The starting design was a 124-residue nanobody directed against CMP-N,N'-diacetyllegionaminic acid synthase from the Terrabacteria group, and it was modelled gripping this target mainly through its CDR3 loop. All structures and binding effects here are computed estimates, which only experiments could confirm. Residues are numbered sequentially along each chain, not by an antibody scheme.

Target sequence: MATDQAPKIPAIRHCILEVEKLSRRVYDVIVELDATSPLRTPDDIVEAVRLLEEKKVSNVITGAPARRSPYFNLVEINESGTAVLSKTLPNPVFRRQDAPKCYDMNASIYVWKRDTLIANDTVFFKDTQLYVMPIERSVDIDSELDFELVKLLIEKRRPHYDE

Starting nanobody: QVQLVESGGGLVQAGDSLRLACAASGITESIIAMGWFRQAPGKEREYIARIFWSSGGTYYADSVKGRYTISRDNAKNTAYLQMNSLKPEDTANYYCAALSAPIIGLILFANYYWGQGTQVTVSS

Co-folded model of the target and the binder:
Amino acid sequence: MATDQAPKIPAIRHCILEVEKLSRRVYDVIVELDATSPLRTPDDIVEAVRLLEEKKVSNVITGAPARRSPYFNLVEINESGTAVLSKTLPNPVFRRQDAPKCYDMNASIYVWKRDTLIANDTVFFKDTQLYVMPIERSVDIDSELDFELVKLLIEKRRPHYDE
Amino acid sequence: QVQLVESGGGLVQAGDSLRLACAASGITESIIAMGWFRQAPGKEREYIARIFWSSGGTYYADSVKGRYTISRDNAKNTAYLQMNSLKPEDTANYYCAALSAPIIGLILFANYYWGQGTQVTVSS
């Protein structure tokens, strides 16, 4: 899900060029939204764009605090069939809070400088920034279970009206 | 041609109030949000407040929360920043910004617009 964005870049680029041709305008920032992330808010979009502008970076991706740590409790099965941690640190880590903070990409919002998107087919750059979303707004609809979870979360979340 | 024009800056005493306005003209797409940034001499630009155009939802940086209020008049495409209990530390050039974007499917084609800035000087 989150790792599938790079193959879409050529199609997004084509769309940008056609829209700019038809509108006769050039746009500075491109935001791509994922259809299966129904709980993102307009706040998330604006804040992701602001992060790009404030930090003067090539792009912004979104994610949430990870449920597993590659340094502590996310494992791979190697060619020998042995379970090993997905990443190791030079020094041992015994508590999760002592490991580097990790995040799950949620593919909810991608923000790009236009020129970066035109010139490159990658999602990760030296300066890529992460906009952190709470886990409850990062739910993806991949299954009937996910759909039932989203219904529950929506029922708990009151519409926010400005007072 | 898109323009953001700030007004209302000036020289005031500590404890005073000022109201800044930012009028947007020439924008043909819907405004999504307008906001205010400030930059003191030798400092990096600080994001201080933002208002969503449709909902009116607001954000404030901790440095100004409780003292500044952002508002908008959608009909005039104008955002306002009411600044109360001003301190010498609030001295800065204040810039308005607007985010405007047409949406096609799941892609937003955005432009950020910036005003020229208006100086606020707070003397002790």

In CDR3, the backbones of Leu106, Leu108 and Ala110 hydrogen-bonded to the target strand running from Asp28 to Leu33, while Ile107 and Phe109 lay against the helix carrying Ile12, Cys15, Ile16 and Val19. CDR2 and framework Tyr47 met another target helix, around Asp43 and Val46, and Glu29 of CDR1 reached the target's Arg25. Each candidate was made from the best design so far, called the parent, and compared with it.

The first candidate was R50G+F52Y. The binder's Arg50 had formed a salt bridge with target Asp43, and Phe52 had rested on Pro42, Asp43 and Val46. The candidate was predicted to bind far worse, and no reliable complex emerged. Losing the charge pair or adding a hydroxyl at a packed site could each have been responsible.

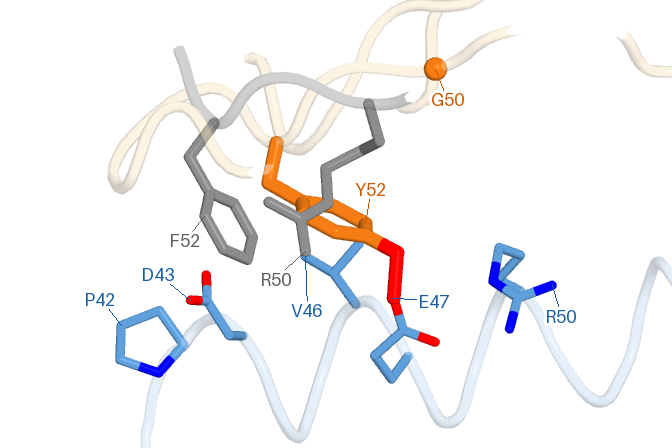
R50G+F52Y near target Pro42, Asp43, Val46, Glu47 and Arg50, with old side chains gray, new ones orange and target residues blue. The close-ups each come from a single predicted structure, whose polar contacts are dashed; the discussion ignores those that don't recur across predictions.

T28S shortened a CDR1 threonine that only grazed target Arg25. Predicted binding was essentially unchanged. Ser28 made no lasting contact, suggesting that the missing methyl group had contributed little, and the parent was retained.

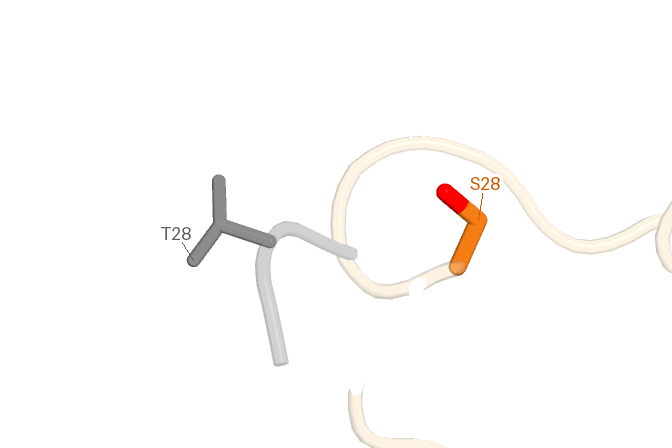
T28S, with the old binder superimposed on the new pose and no target residue near enough to show.

I107D placed a carboxylate where isoleucine had packed against target Ile12 and Cys15. This candidate was predicted to bind far worse and could not be placed with confidence. A charged group is costly to remove from water, and these nonpolar neighbours probably offered nothing in return.

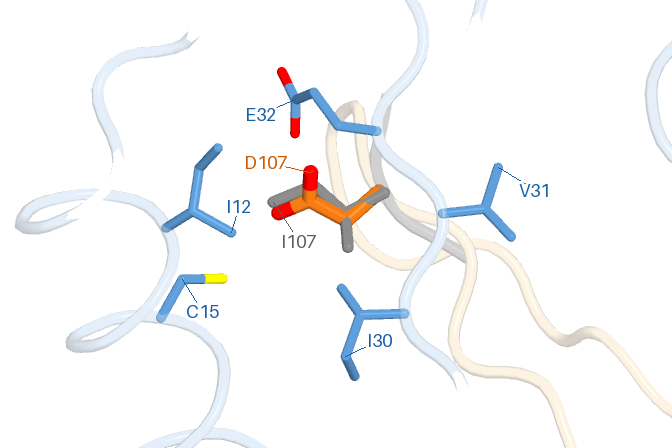
I107D beside target Ile12, Cys15 and Ile30 to Glu32.

R50K exchanged the binder arginine paired with target Asp43 for lysine. The prediction was about level with the parent, which stayed. Lys50 bridged to both Asp43 and Glu47, so either positive side chain appeared to suit this acidic patch.

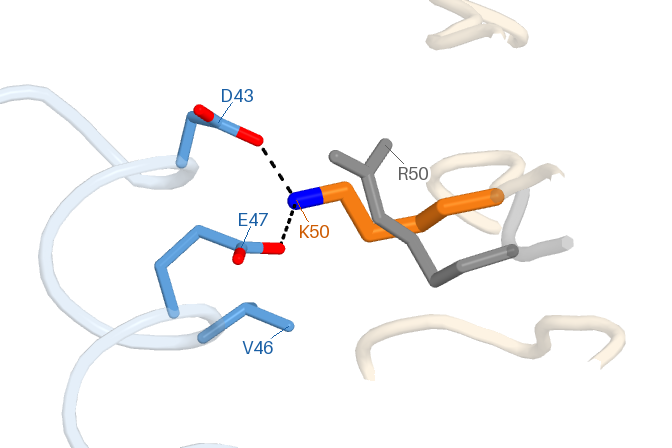
R50K with target Asp43, Val46 and Glu47.

In I104Y+Y112F, the original isoleucine had touched target Val19, and the tyrosine had lain on Val49 and Glu53. Predicted binding again changed little, and neither mutation was kept. Tyr104 still reached Val19, whereas Phe112 retained only Glu53. Both positions seemed tolerant, although opposing effects could have cancelled.

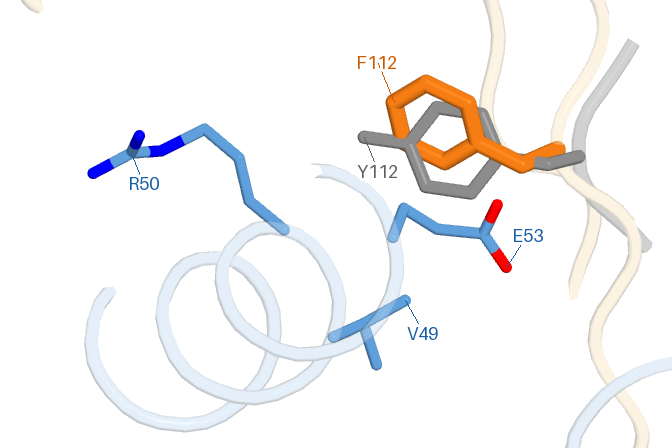
Y112F near target Val49, Arg50 and Glu53.

I104V trimmed one carbon from the side chain touching target Val19. The candidate was predicted to bind better and became the parent. Val104 kept that contact, while the binder's Glu29 and Tyr113 lost their links to target Arg25. These changes did not explain the gain.

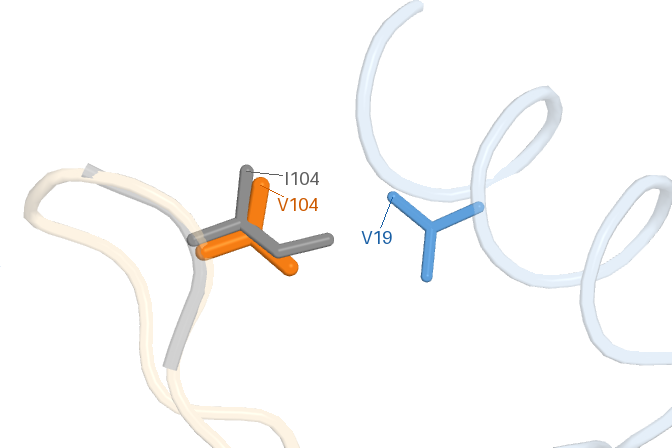
I104V beside target Val19.

S55D added negative charge at a CDR2 position that had no steady contact with the target. Predicted binding improved, and the mutation was carried forward. Asp55 found no stable partner either, but the binder's Glu29 recovered its salt bridge to Arg25. Any benefit was probably indirect, perhaps through loop shape or overall charge.

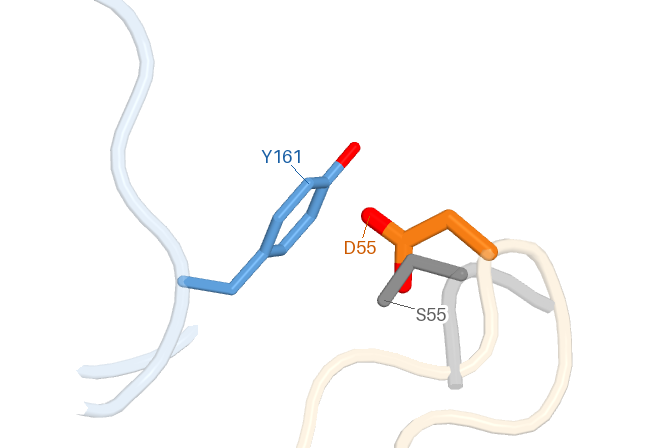
S55D with target Tyr161.

L106W+A110Y enlarged two residues paired with the target strand. Leu106 had also packed on Leu33 and Ala35, and Ala110 on Val29. The pair was predicted to bind far worse. Yet the backbone hydrogen bonds survived, Trp106 kept leucine's partners, and Tyr110 additionally reached Val31, Ile45 and Val49. Framework Phe37 and Tyr47 lost contacts, suggesting that the added bulk shifted the nanobody, though neither mutation could be singled out.

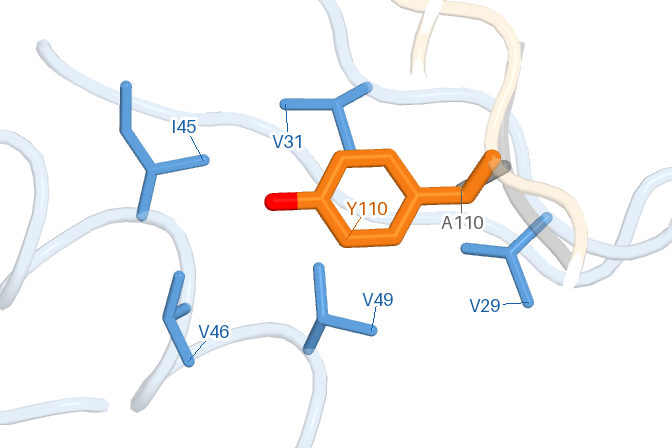
A110Y among target Val29, Val31, Ile45, Val46 and Val49.

Y59F+A110I altered a CDR2 tyrosine with no persistent contact, together with the alanine that touched target Val29 and hydrogen-bonded to the Asp28 and Val29 backbone. It was predicted to bind worse than the parent. Phe59 remained unengaged, while Ile110 added packing on Val31 and Val49 but lost the bond to Asp28. Crowding at position 110 would fit both this candidate and the last, although it was never mutated alone.

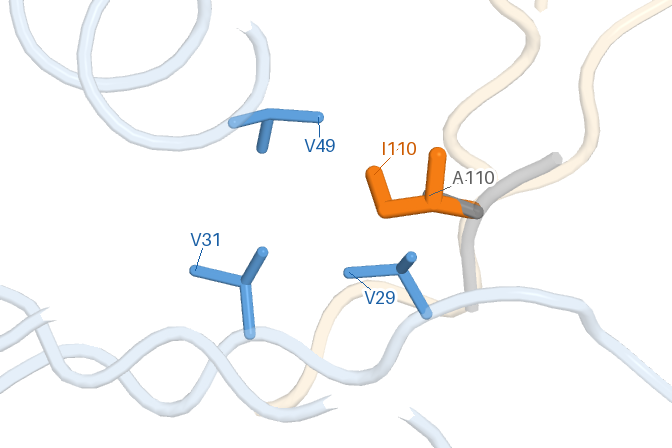
A110I against target Val29, Val31 and Val49.

F109H changed the ring nestled among target Ile16, Val19, Tyr27 and Ile30. Predicted binding fell sharply, leaving no dependable pose. Histidine is also aromatic, but its polar nitrogens probably lacked partners in this largely nonpolar pocket.

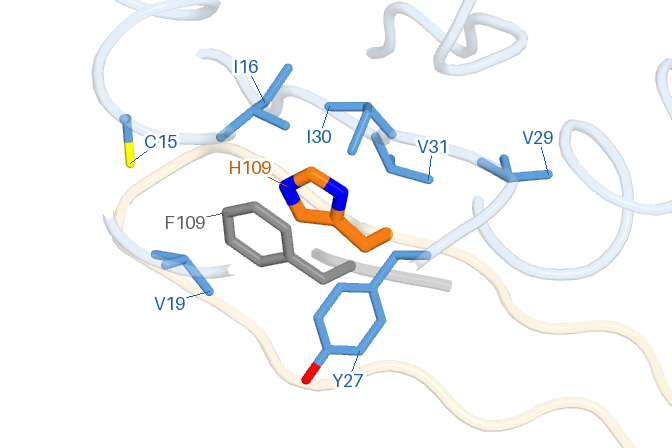
F109H superimposed on the earlier pose, near target Ile16, Val19, Tyr27 and Ile30.

F109L put an aliphatic side chain in place of the same pocket-filling phenylalanine. It was predicted to bind about as well as the parent and was not adopted. Leu109 touched the same target residues, implying that hydrophobic character mattered more here than aromaticity.

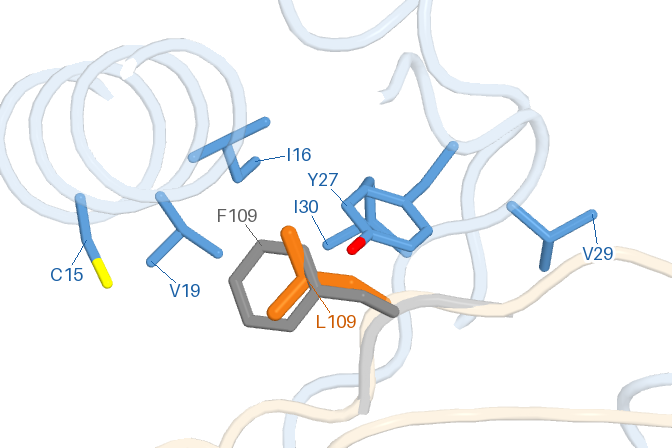
F109L among target Ile16, Val19, Tyr27 and Ile30.

L99T+F109E combined another replacement of Phe109 with a change to a CDR3 leucine that had packed on target Val46 and Val49. The candidate was predicted to bind far worse, with no trustworthy placement. Charge in the hydrophobic pocket was a plausible cause, given the histidine result, but Thr99 may have contributed.

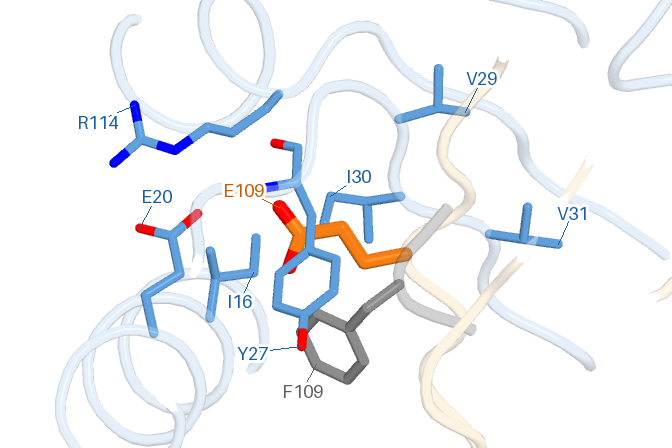
F109E superimposed on the earlier pose, near target Ile16, Glu20, Tyr27, Ile30 and Arg114.

L106T introduced a small polar residue where leucine had covered target Leu33 and Ala35. No appreciable change in binding was predicted, so leucine stayed. Thr106 gave up the packing but preserved the backbone bond to Leu33 and added a hydrogen bond to Glu32, which may have compensated.

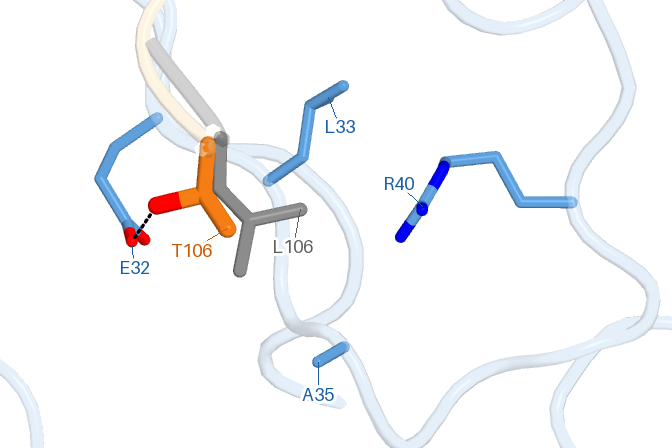
L106T near target Glu32, Leu33, Ala35 and Arg40.

D55W+F109I replaced the aspartate that lacked a steady partner and the phenylalanine in the target's Ile16 and Val19 pocket. Much worse binding was predicted. Trp55 made no lasting contact and Ile109 kept the pocket contacts, but neighbouring Ile107 and Leu108 lost their packing on target Cys15 and Leu33, respectively. Isoleucine's branch near the backbone may have disturbed the loop, or removing the previously favorable aspartate may have been costly.

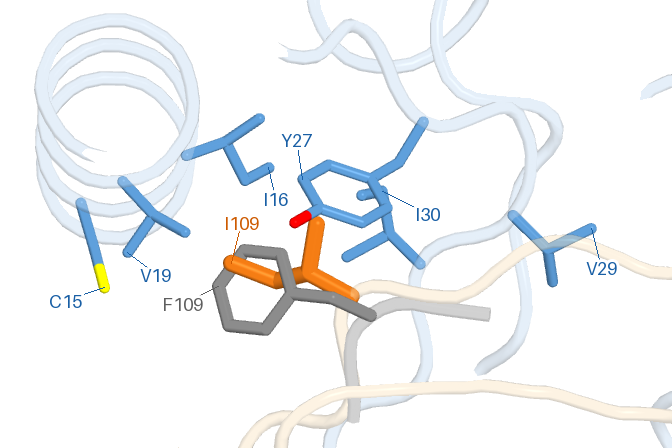
F109I among target Ile16, Val19, Tyr27 and Ile30.

E29D+I32F changed two CDR1 residues, the glutamate bridged to target Arg25 and an isoleucine that just brushed Val46. This candidate was predicted to bind better, and it became the parent. Asp29 maintained the salt bridge, and Phe32 spread across Pro42, Ile45 and Val46, although Tyr47, Phe37 and Leu99 lost contacts. Fuller coverage of that hydrophobic helix face was a likely explanation, but the mutations were not tested separately.

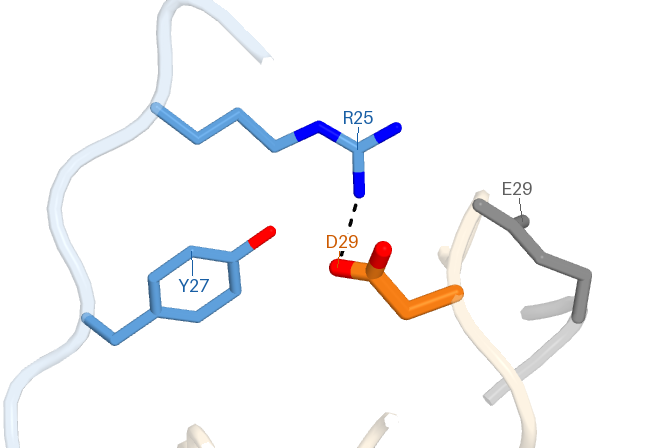
E29D near target Arg25 and Tyr27, with the old binder superimposed on the new pose.

L99Y enlarged a leucine that now only skimmed target Val46 and Val49. Predicted binding dropped steeply. Tyr99 made no steady target contact, so the interface offered little explanation; the ring may have disrupted the base of CDR3.

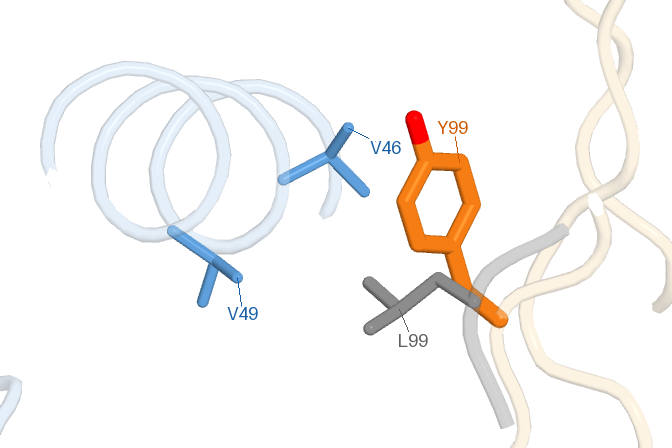
L99Y near target Val46 and Val49.

F52I+Y112I replaced two aromatic residues, Phe52 on target Pro42, Asp43 and Val46, and Tyr112 on Val49 and Glu53. Better binding was predicted, and both mutations were kept. Ile52 preserved its predecessor's contacts, while Ile112 touched only Glu53. The binder's Arg50 gained packing on Val46 and a salt bridge to Glu47, and Tyr47 regained its hydrogen bond to Glu47, although Asp29 lost its bridge to Arg25. The smaller side chains may together have let the nanobody settle against this helix.

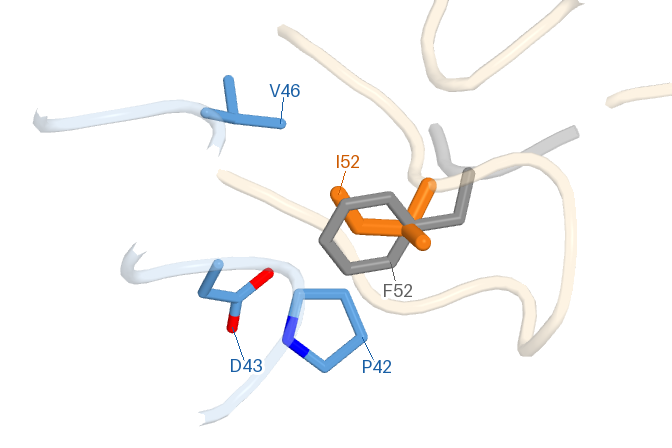
F52I against target Pro42, Asp43 and Val46.

This last candidate was the best overall. Carrying E29D+I32F+F52I+S55D+I104V+Y112I, it had a confidently modelled interface and was predicted to bind far better than the starting design.

Final nanobody: QVQLVESGGGLVQAGDSLRLACAASGITDSIFAMGWFRQAPGKEREYIARIIWSDGGTYYADSVKGRYTISRDNAKNTAYLQMNSLKPEDTANYYCAALSAPIVGLILFANIYWGQGTQVTVSS

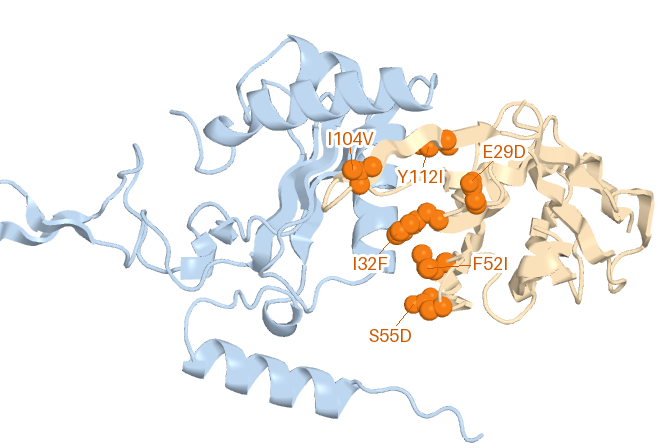
The whole final complex, with the target pale blue, the binder pale orange and side chains differing from the start shown as orange spheres.

For this target, the predictions favored a CDR3 whose backbone paired with the Asp28 to Leu33 strand through binder positions 106, 108 and 110. Hydrophobic side chains anchored it, with isoleucine at 107 against Ile12 and Cys15, and phenylalanine or leucine at 109 in the pocket formed by Ile16, Val19, Tyr27 and Ile30. Position 106 accepted leucine or threonine. On the helix around target Val46, the predictions favored a positive residue at binder position 50 facing Asp43 and Glu47, alongside nonpolar packing from 32 and 52. Valine at 104 and aspartate at 55 helped for reasons that remained unclear, whereas the salt bridge to target Arg25 appeared dispensable.

The predictions argued against charge at 107, polar residues at 109 and tyrosine at 99. Less certainly, because the evidence came from paired mutations, they also discouraged removing the charge at 50 or enlarging Ala110, even when the larger residue touched more of the target.